A nanobody against nucleoside 2-deoxyribosyltransferase

A tyrosine in a loop of nucleoside 2-deoxyribosyltransferase from Planctomycetota lay at the heart of the site studied here. It was flanked on one side by a helix bearing both acidic and hydrophobic side chains, and on the other by further loop and helical residues. The binder was a nanobody of 113 residues. All structures were computed, and every effect described reflects a model's assessment of the interface, not a measurement.

The target sequence was: MLHVYLAGAVRGTHGGWRDRIPRIDNVCFLHPGAAIPGPDPERRTELYGPADRLAVKRCDVLLAYCDRIEAGHGTAVEIGMAVALGKEVMIVCPSEETRYVWRFAVGCTPTVYSRLEDAIDVIRYAAGQVSGTARCAAT

The starting nanobody was: QVQLQESGGGLVQPGGSLRLSCAASGTILRRNPTGWYRQAPGKERELVASITSRGRAYYAESVEGRFTISRDNVKNTLYLQMNSLKPEDTAMYYCRDFSRASWGQGTQVTVSS

The two are predicted to dock like this:
């Protein structure tokens, strides 16, 4: 089972990007706050911080959707953690403006995509090469 | 403007080998994840192999162990070495720069007796 942590906006007009991600055999997608049940679109991210750090530690791949130009500090922290932990980090910057805004994070990782669908294609094949046994904890 | 030009396709017998090339301009392949796709007649285009900027490669199960993706950073060229070719590998092959979401025009590979 390949564990993929989904870093990116969870609220507001940018929060719907995860709906574009299909179910993939042998892939367990981890979300911010996935280990802490309950709705809270207005809660401060510091209340989810410990659970999110655990999810980053457990993942094989961190997929970051970097579509915001004015926010994203939590995502930047998660990218930094995943790089430092030696995880496979995939950053999606859907525009030249986001690529510039996120340039420090882009400089920390070798793998930057302009389209979410391309990153998903690569993840599908990476999942076919993993003899994973860990259950999807996000259920 | 990004331009990707594939070459090296052709007709080959089963068990044969070909090396595809994708010459790039307007983009720097060593900094970008890139890949090879193929499209057989009547089928959707599928990812065959991809390589990260650091050189980590991923393959479709159907080509694992037979195909090798690589990059020449001096020539700014992406390669696909295809060994032990089978008739089911017959397709139009395209390179793609994932950072630019760019396609080449394609090169035909035909594997037949």
């Amino acid at each position: 089972m390949l564990h993929v942590y989904l870093a990116g906006a969870v609220r507001g007009t940018h929060g719907g990007w995860r709906d574009r991600i299909p179910r993939i055999d042998n892939v367990c997608f981890l979300h911010p706050g996935a280990a802490i049940p309950g709705p809270d679109p207005e809660r401060r991210t510091e209340l989810y911080g410990p659970a999110d750090r655990l999810a980053v530690k457990r993942c094989d791949v961190l997929l970051a959707y970097c579509d915001r130009i004015e926010a994203g500090h939590g995502t930047a922290v998660e990218i930094g953690m995943a790089v430092a932990l030696g995880k496979e980090v995939m950053i999606v910057c859907p525009s030249e403006e986001t690529r510039y805004v996120w340039r420090f994070a882009v400089g920390c990782t070798p793998t930057v995509y302009s389209r979410l669908e391309d990153a998903i294609d690569v993840i599908r094949y990476a999942a076919g090469q993993v003899s994973g046994t860990a259950r999807c904890a996000a259920t | 403007q990004v331009q990707l030009q594939e070459s090296g396709g052709g007709l080959v017998q089963p068990g044969g080998s070909l090396r595809l090339s994708c010459a790039a301009s307007g983009t720097i392949l060593r900094r970008n994840p890139t890949g090879w796709y193929r499209q057989a007649p009547g089928k959707e285009r599928e990812l065959v192999a991809s390589i990260t900027s650091r050189g980590r490669a991923y393959y479709a199960e159907s080509v694992e162990g037979r195909f090798t993706i690589s990059r020449d950073n001096v020539k700014n060229t992406l390669y696909l070495q295809m060994n032990s070719l089978k008739p089911e590998d017959t397709a139009m092959y395209y390179c793609r720069d994932f950072s630019r979401a760019s396609w080449g025009q394609g090169t035909q590979v035909t594997v037949s007796s």

Residues are numbered sequentially along each chain, not by an antibody scheme. In the starting model, the binder's Pro33 in CDR1 and Phe98 in CDR3 both rested against the target's Tyr113. The binder's Arg96 formed a salt bridge with the target's Asp118, while its Leu47, Tyr58 and Ala60 covered the stretch of target helix from Asp121 to Ala126. Each mutant was compared with the parent sequence, meaning the best design up to that point.

Introducing S99H in CDR3 gave a predicted decline in binding. The binder's Ser99 had made hydrogen bonds to the backbone of the target's Val112 and, through its own backbone, to Ser114. With histidine, no reliable pose was obtained. A small hydroxyl can approach a main chain closely, and an imidazole ring probably could not reproduce that geometry. Serine was retained.

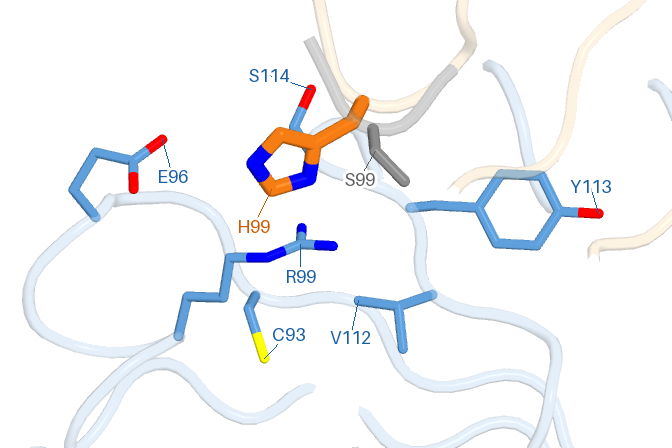
S99H laid onto the parent's pose near target Val112, Tyr113 and Ser114, with the old side chain in gray, the new one in orange and target residues in blue. Throughout, dashed lines are the polar contacts of just the one model drawn; some don't hold up in repeat predictions, and the text doesn't count them.

Predicted affinity for the I28D mutant was improved. Neither isoleucine nor aspartate at this CDR1 position made a persistent contact with the target, so the contacts did not explain the gain. An indirect effect on the loop or on the binder's overall charge was possible. Asp28 became part of the parent sequence.

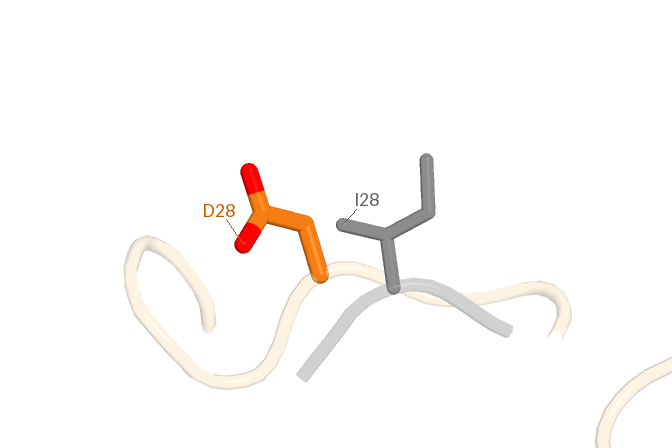
The I28D replacement, with no target residue near enough to be drawn.

When R54N in CDR2 and F98M in CDR3 were made together, modelled binding improved. The binder's Arg54 had donated a hydrogen bond to the backbone of the target's Lys87, whereas asparagine made no lasting contact. Met98 preserved what phenylalanine had done, packing against the target's Tyr113, Asp118 and Val122 and pairing its backbone with that of Ser114. Elsewhere, the binder's Arg56 gained a salt bridge to Glu88 and its Ser99 a backbone hydrogen bond to Ser114, while its Pro33 lost touch with Thr111. This mutant alone could not apportion the benefit, and both replacements were carried forward.

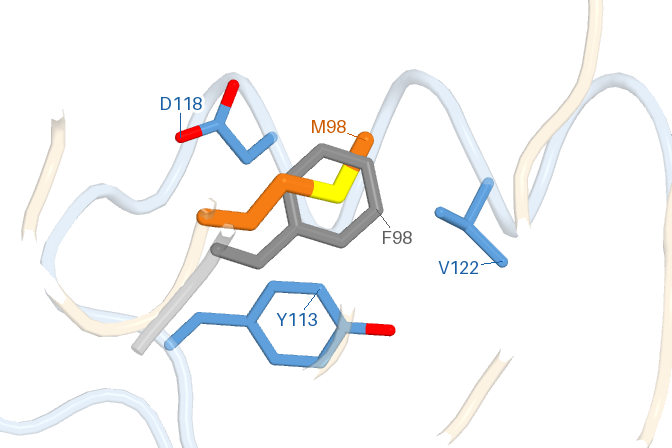
F98M beside target Tyr113, Asp118 and Val122.

The binder carrying the reversion M98F was predicted to underperform the parent sequence. Phenylalanine touched the same target residues as methionine, but the binder's Arg56 lost its salt bridge to Glu88 and its Ser99 lost the hydrogen bond to the Val112 backbone, while its Arg100 came to lie against the target's Arg99. Because Asn54 was unchanged, this comparison isolated a preference for methionine. Its flexible chain may have filled the space between loop and helix with less disturbance to its neighbors than a rigid ring. Met98 stayed.

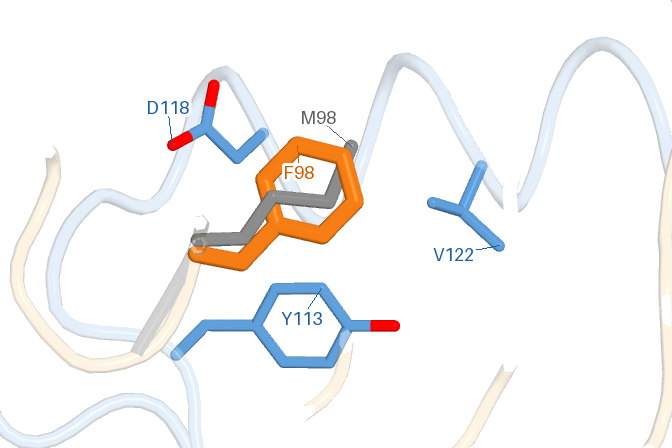
M98F beside target Tyr113, Asp118 and Val122.

Computed against the parent sequence, R96P in CDR3 was strongly negative for binding. The binder's Arg96 had both packed against the target's Asp118 and formed a salt bridge with it, and the mutant could not be placed on the target with confidence. Proline removes the charge and also constrains the backbone, so either effect could have contributed. The replacement was dropped.

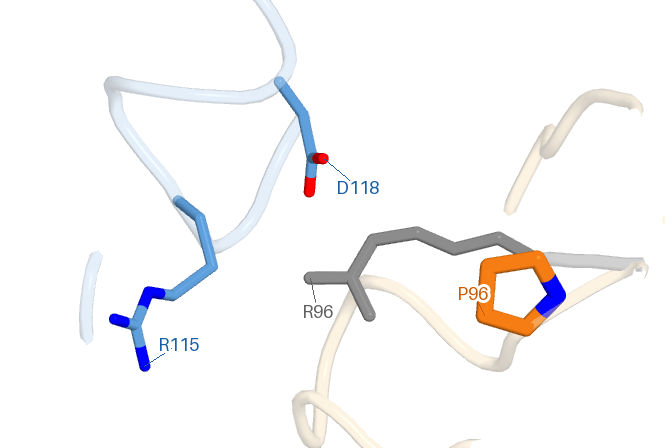
R96P laid onto the parent's pose near target Arg115 and Asp118.

Introduced at the same position, R96E was a severe predicted setback, again with no dependable pose. Glutamate leaves the backbone free, but it would have set a carboxylate opposite the target's Asp118 in place of the salt bridge. Taken together, the two mutants suggested that a positive partner for this aspartate mattered greatly. Arg96 was kept.

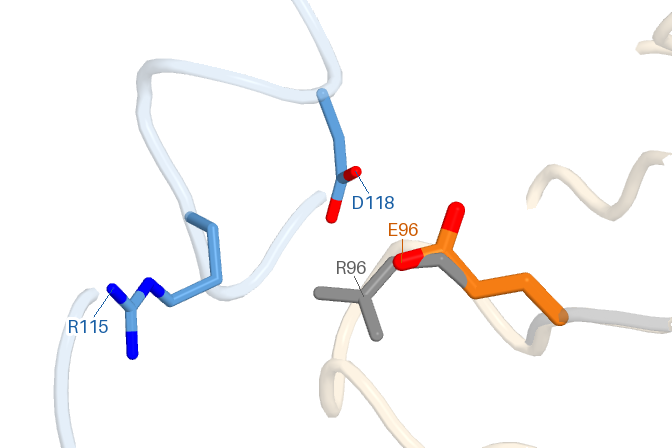
R96E laid onto the parent's pose near target Arg115 and Asp118.

Making Y58I in CDR2 brought a decline in expected binding. The binder's tyrosine had lain across Val122 and Ala126 of the target helix. Isoleucine kept Ala126 and touched Tyr125, but no longer reached Val122. A broad, flat ring seemed to cover this hydrophobic face better than a short, branched chain, and Tyr58 remained.

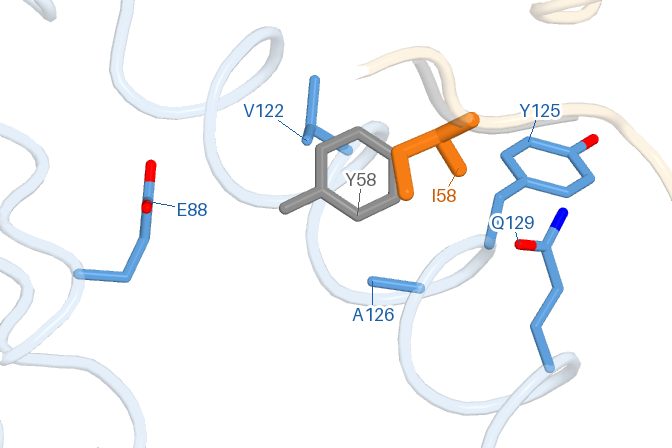
Y58I beside target Val122, Tyr125 and Ala126.

Predicted affinity for the double mutant with P33R and Y58L was badly compromised. In the parent, the binder's Pro33 had packed against the target's Val112 and Tyr113, and its Tyr58 against Val122 and Ala126. The mutant had no trustworthy pose. A long, charged side chain at a close nonpolar contact and the loss of the aromatic ring were both plausible causes, and they could not be separated. Neither replacement was kept.

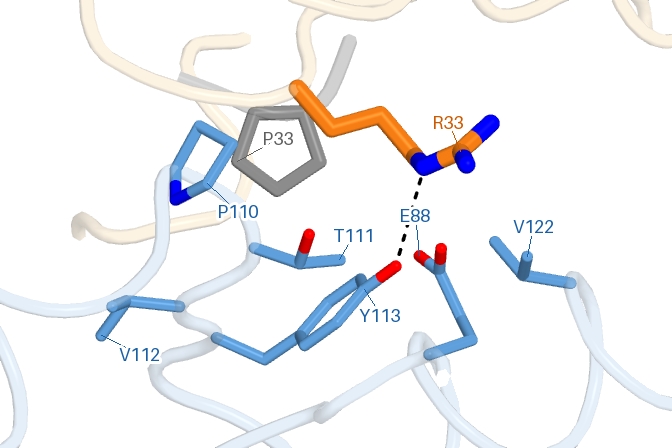
P33R with target Thr111, Val112 and Tyr113 among the surrounding residues.

With A57S in CDR2, modelled binding held about level. Alanine and serine alike only grazed the target's Gln129, so the added hydroxyl found little to do at the rim of the site. The salt bridge from the binder's Arg56 to Glu88 disappeared without evident cost, which suggested that it was not a major support. The parent sequence was unchanged.

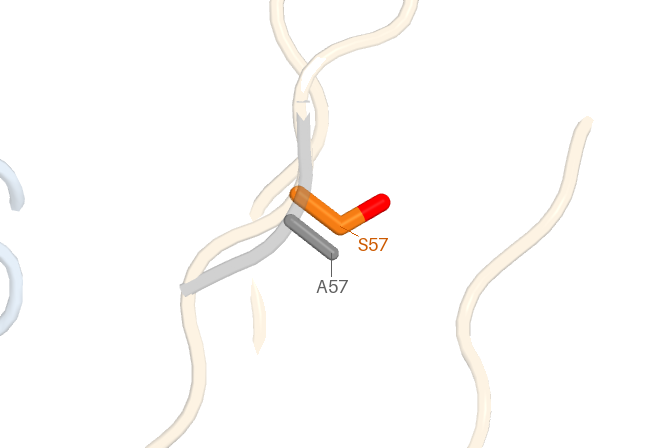
The A57S replacement, with no target residue within drawing range.

The binder carrying S50D in CDR2 was predicted to fall far short of the parent sequence. Its Ser50 had made only glancing contact with the target's Val122, yet aspartate left the model without a credible pose. The position apparently offered little room, and a carboxylate beside valine would also have been costly to strip of water. Serine was retained.

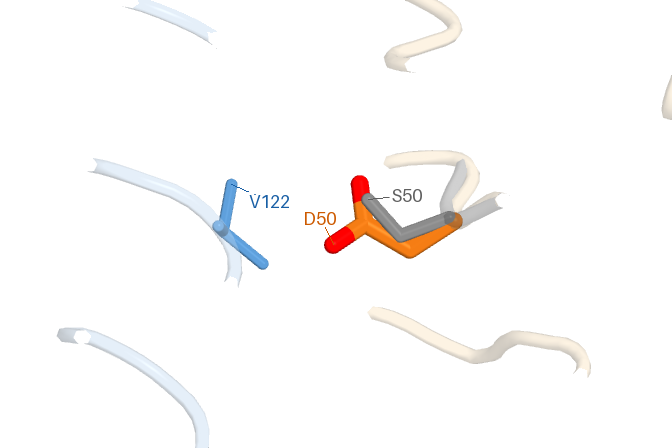
S50D laid onto the parent's pose near target Val122.

The computed outcome for R31Y in CDR1 combined with S99K in CDR3 was strongly negative. The binder's Arg31 had only brushed the target's Pro110, whereas its Ser99 had been hydrogen bonded to the target's Arg99, Val112 and Ser114. No reliable pose emerged. Lysine would have brought bulk and positive charge close to the target's arginine, but the tyrosine could also have been responsible. Both were discarded.

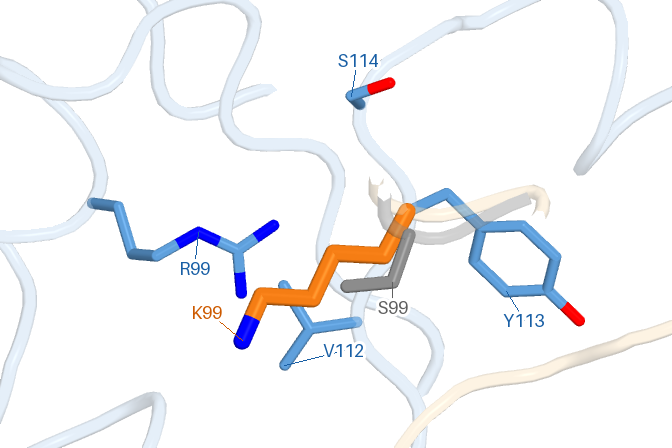
S99K laid onto the parent's pose near target Arg99, Val112, Tyr113 and Ser114.

Introduced on its own, S99Y was a setback for predicted binding. The ring packed against the target's Arg99, Val112, Tyr113 and Ser114, and the binder's Pro33 and Thr52 gained contact with Thr111. However, the serine's hydrogen bonds to the target's Arg99 and Val112 were gone, and the binder's Met98 lost both its backbone pairing with Ser114 and its contact with Val122. The added packing apparently did not repay the disruption of this close polar fit. Since every larger residue tried here had fared worse, a small side chain seemed preferred, and Ser99 stayed.

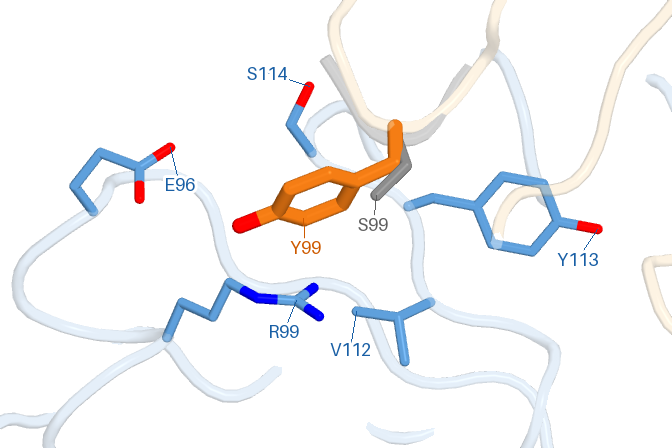
S99Y beside target Arg99, Val112, Tyr113 and Ser114.

Introducing S50Y produced a steep predicted decline in binding. The light contact between the binder's serine and the target's Val122 gave way to a complex that could not be modelled with confidence. As both a charged and an aromatic replacement had now done poorly, lack of space was the simplest shared explanation. A residue that hardly touches the target can still be restricted in size. Ser50 was kept.

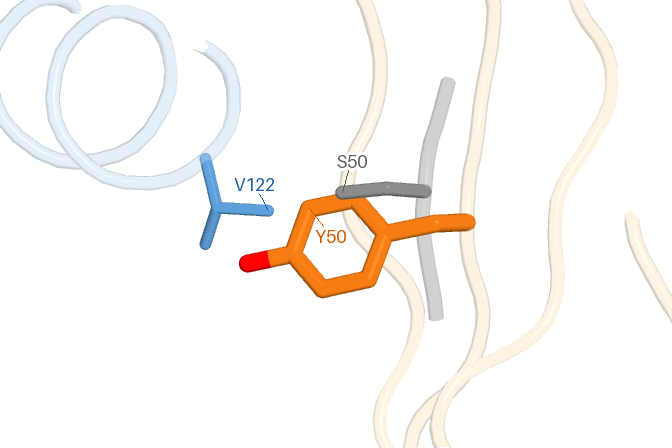
S50Y beside target Val122.

Expected affinity for the mutant combining P33S and T52R was greatly compromised. The binder's Pro33 had rested on the target's Val112 and Tyr113, and its Thr52 in CDR2 had skimmed Glu88, Thr111 and Tyr113. Although arginine might in principle have paired with Glu88, no convincing pose was found. Lost proline packing and crowding by arginine were both possible, and neither replacement was adopted.

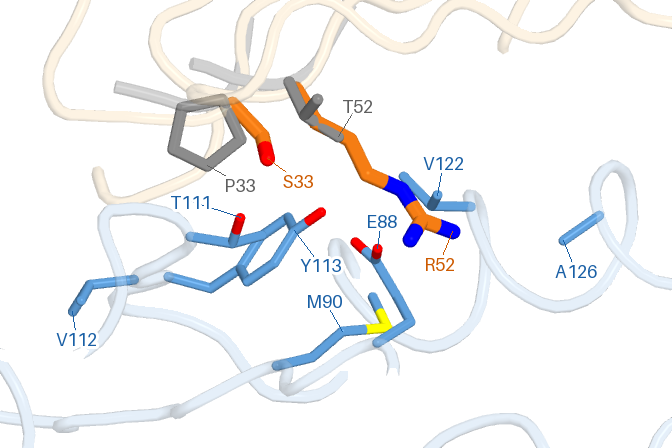
P33S and T52R laid onto the parent's pose near target Glu88, Thr111, Val112 and Tyr113.

With A101Y in CDR3, modelled binding improved markedly. The binder's alanine had touched the target's Arg115 and made a backbone hydrogen bond to Ser114. Tyrosine extended to the target's Pro94, Ser95, Glu96, Arg99 and Ser114, packing against them and hydrogen bonding to the backbone of Cys93 and Ser95. This recess appeared to suit a ring tipped with a hydroxyl, which could supply surface contact and satisfy main-chain polar groups at once. The rest of the interface adjusted. The binder's Arg96 gained a hydrogen bond to Ser114, its Tyr37 shifted from Asp121 to Asp118, its Pro33 exchanged Val112 for Thr111, and its Leu47 left Val122. Tyr101 entered the parent sequence.

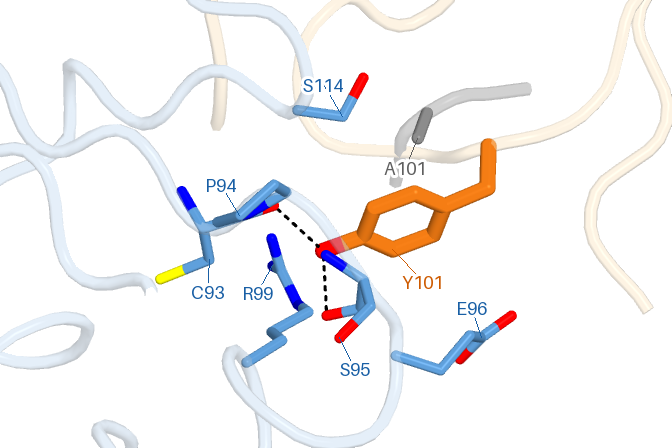
A101Y, with the old binder laid onto the new pose, among target Cys93, Pro94, Ser95, Glu96, Arg99 and Ser114.

The binder carrying P33A and M98F was predicted to underperform this parent by a wide margin. Where proline had packed against the target's Thr111 and Tyr113, alanine only grazed Pro110 and Tyr113. Phenylalanine kept the contacts of methionine and added Val122. Yet the binder's Tyr37 no longer packed against Asp118, its Tyr101 against the target's Arg99, or its Trp103 against Arg115. The reversion had been unfavorable before and the proline contact was now diminished, so both may have contributed. Neither was retained.

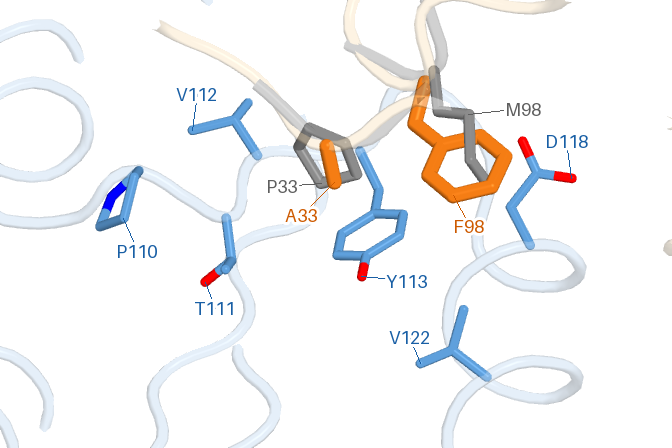
P33A and M98F near target Pro110, Thr111, Tyr113, Asp118 and Val122.

The best design overall carried I28D, R54N, F98M and A101Y. It had a confidently modelled interface and was predicted to bind far better than the starting nanobody.

Its sequence was: QVQLQESGGGLVQPGGSLRLSCAASGTDLRRNPTGWYRQAPGKERELVASITSNGRAYYAESVEGRFTISRDNVKNTLYLQMNSLKPEDTAMYYCRDMSRYSWGQGTQVTVSS

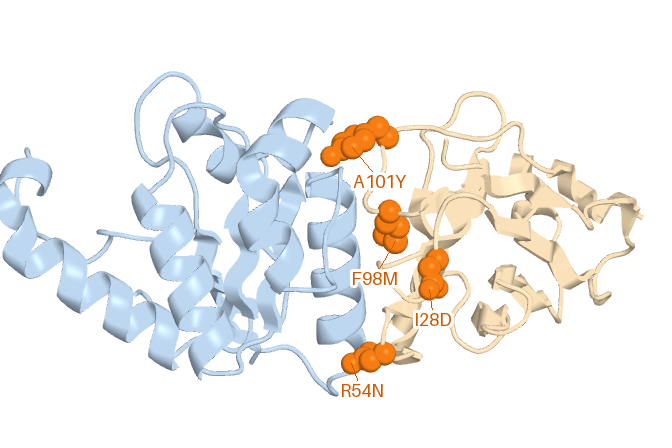
The whole final complex, with the target in pale blue, the binder in pale orange and side chains that differ from the start as orange spheres.

For this target, the predictions favored an interface carried largely by the binder's CDR3. They called for arginine at position 96 opposite the target's Asp118, flexible methionine at 98 against Tyr113 with its backbone paired to Ser114, small serine at 99 beside Val112, and tyrosine at 101 reaching the backbone of Cys93 and Ser95. On the target helix they preferred the aromatic ring of the binder's Tyr58, with the framework's Leu47 and Ala60 lying against Tyr125. Pro33 appeared worth keeping against Tyr113, although it was only ever changed alongside another residue. Aspartate at binder position 28 was favored for reasons the contacts did not reveal, and position 57 tolerated serine. The predictions argued against losing or reversing the charge at binder position 96, enlarging the serines at 50 and 99, placing phenylalanine at 98, and exchanging the ring at 58 for an aliphatic chain.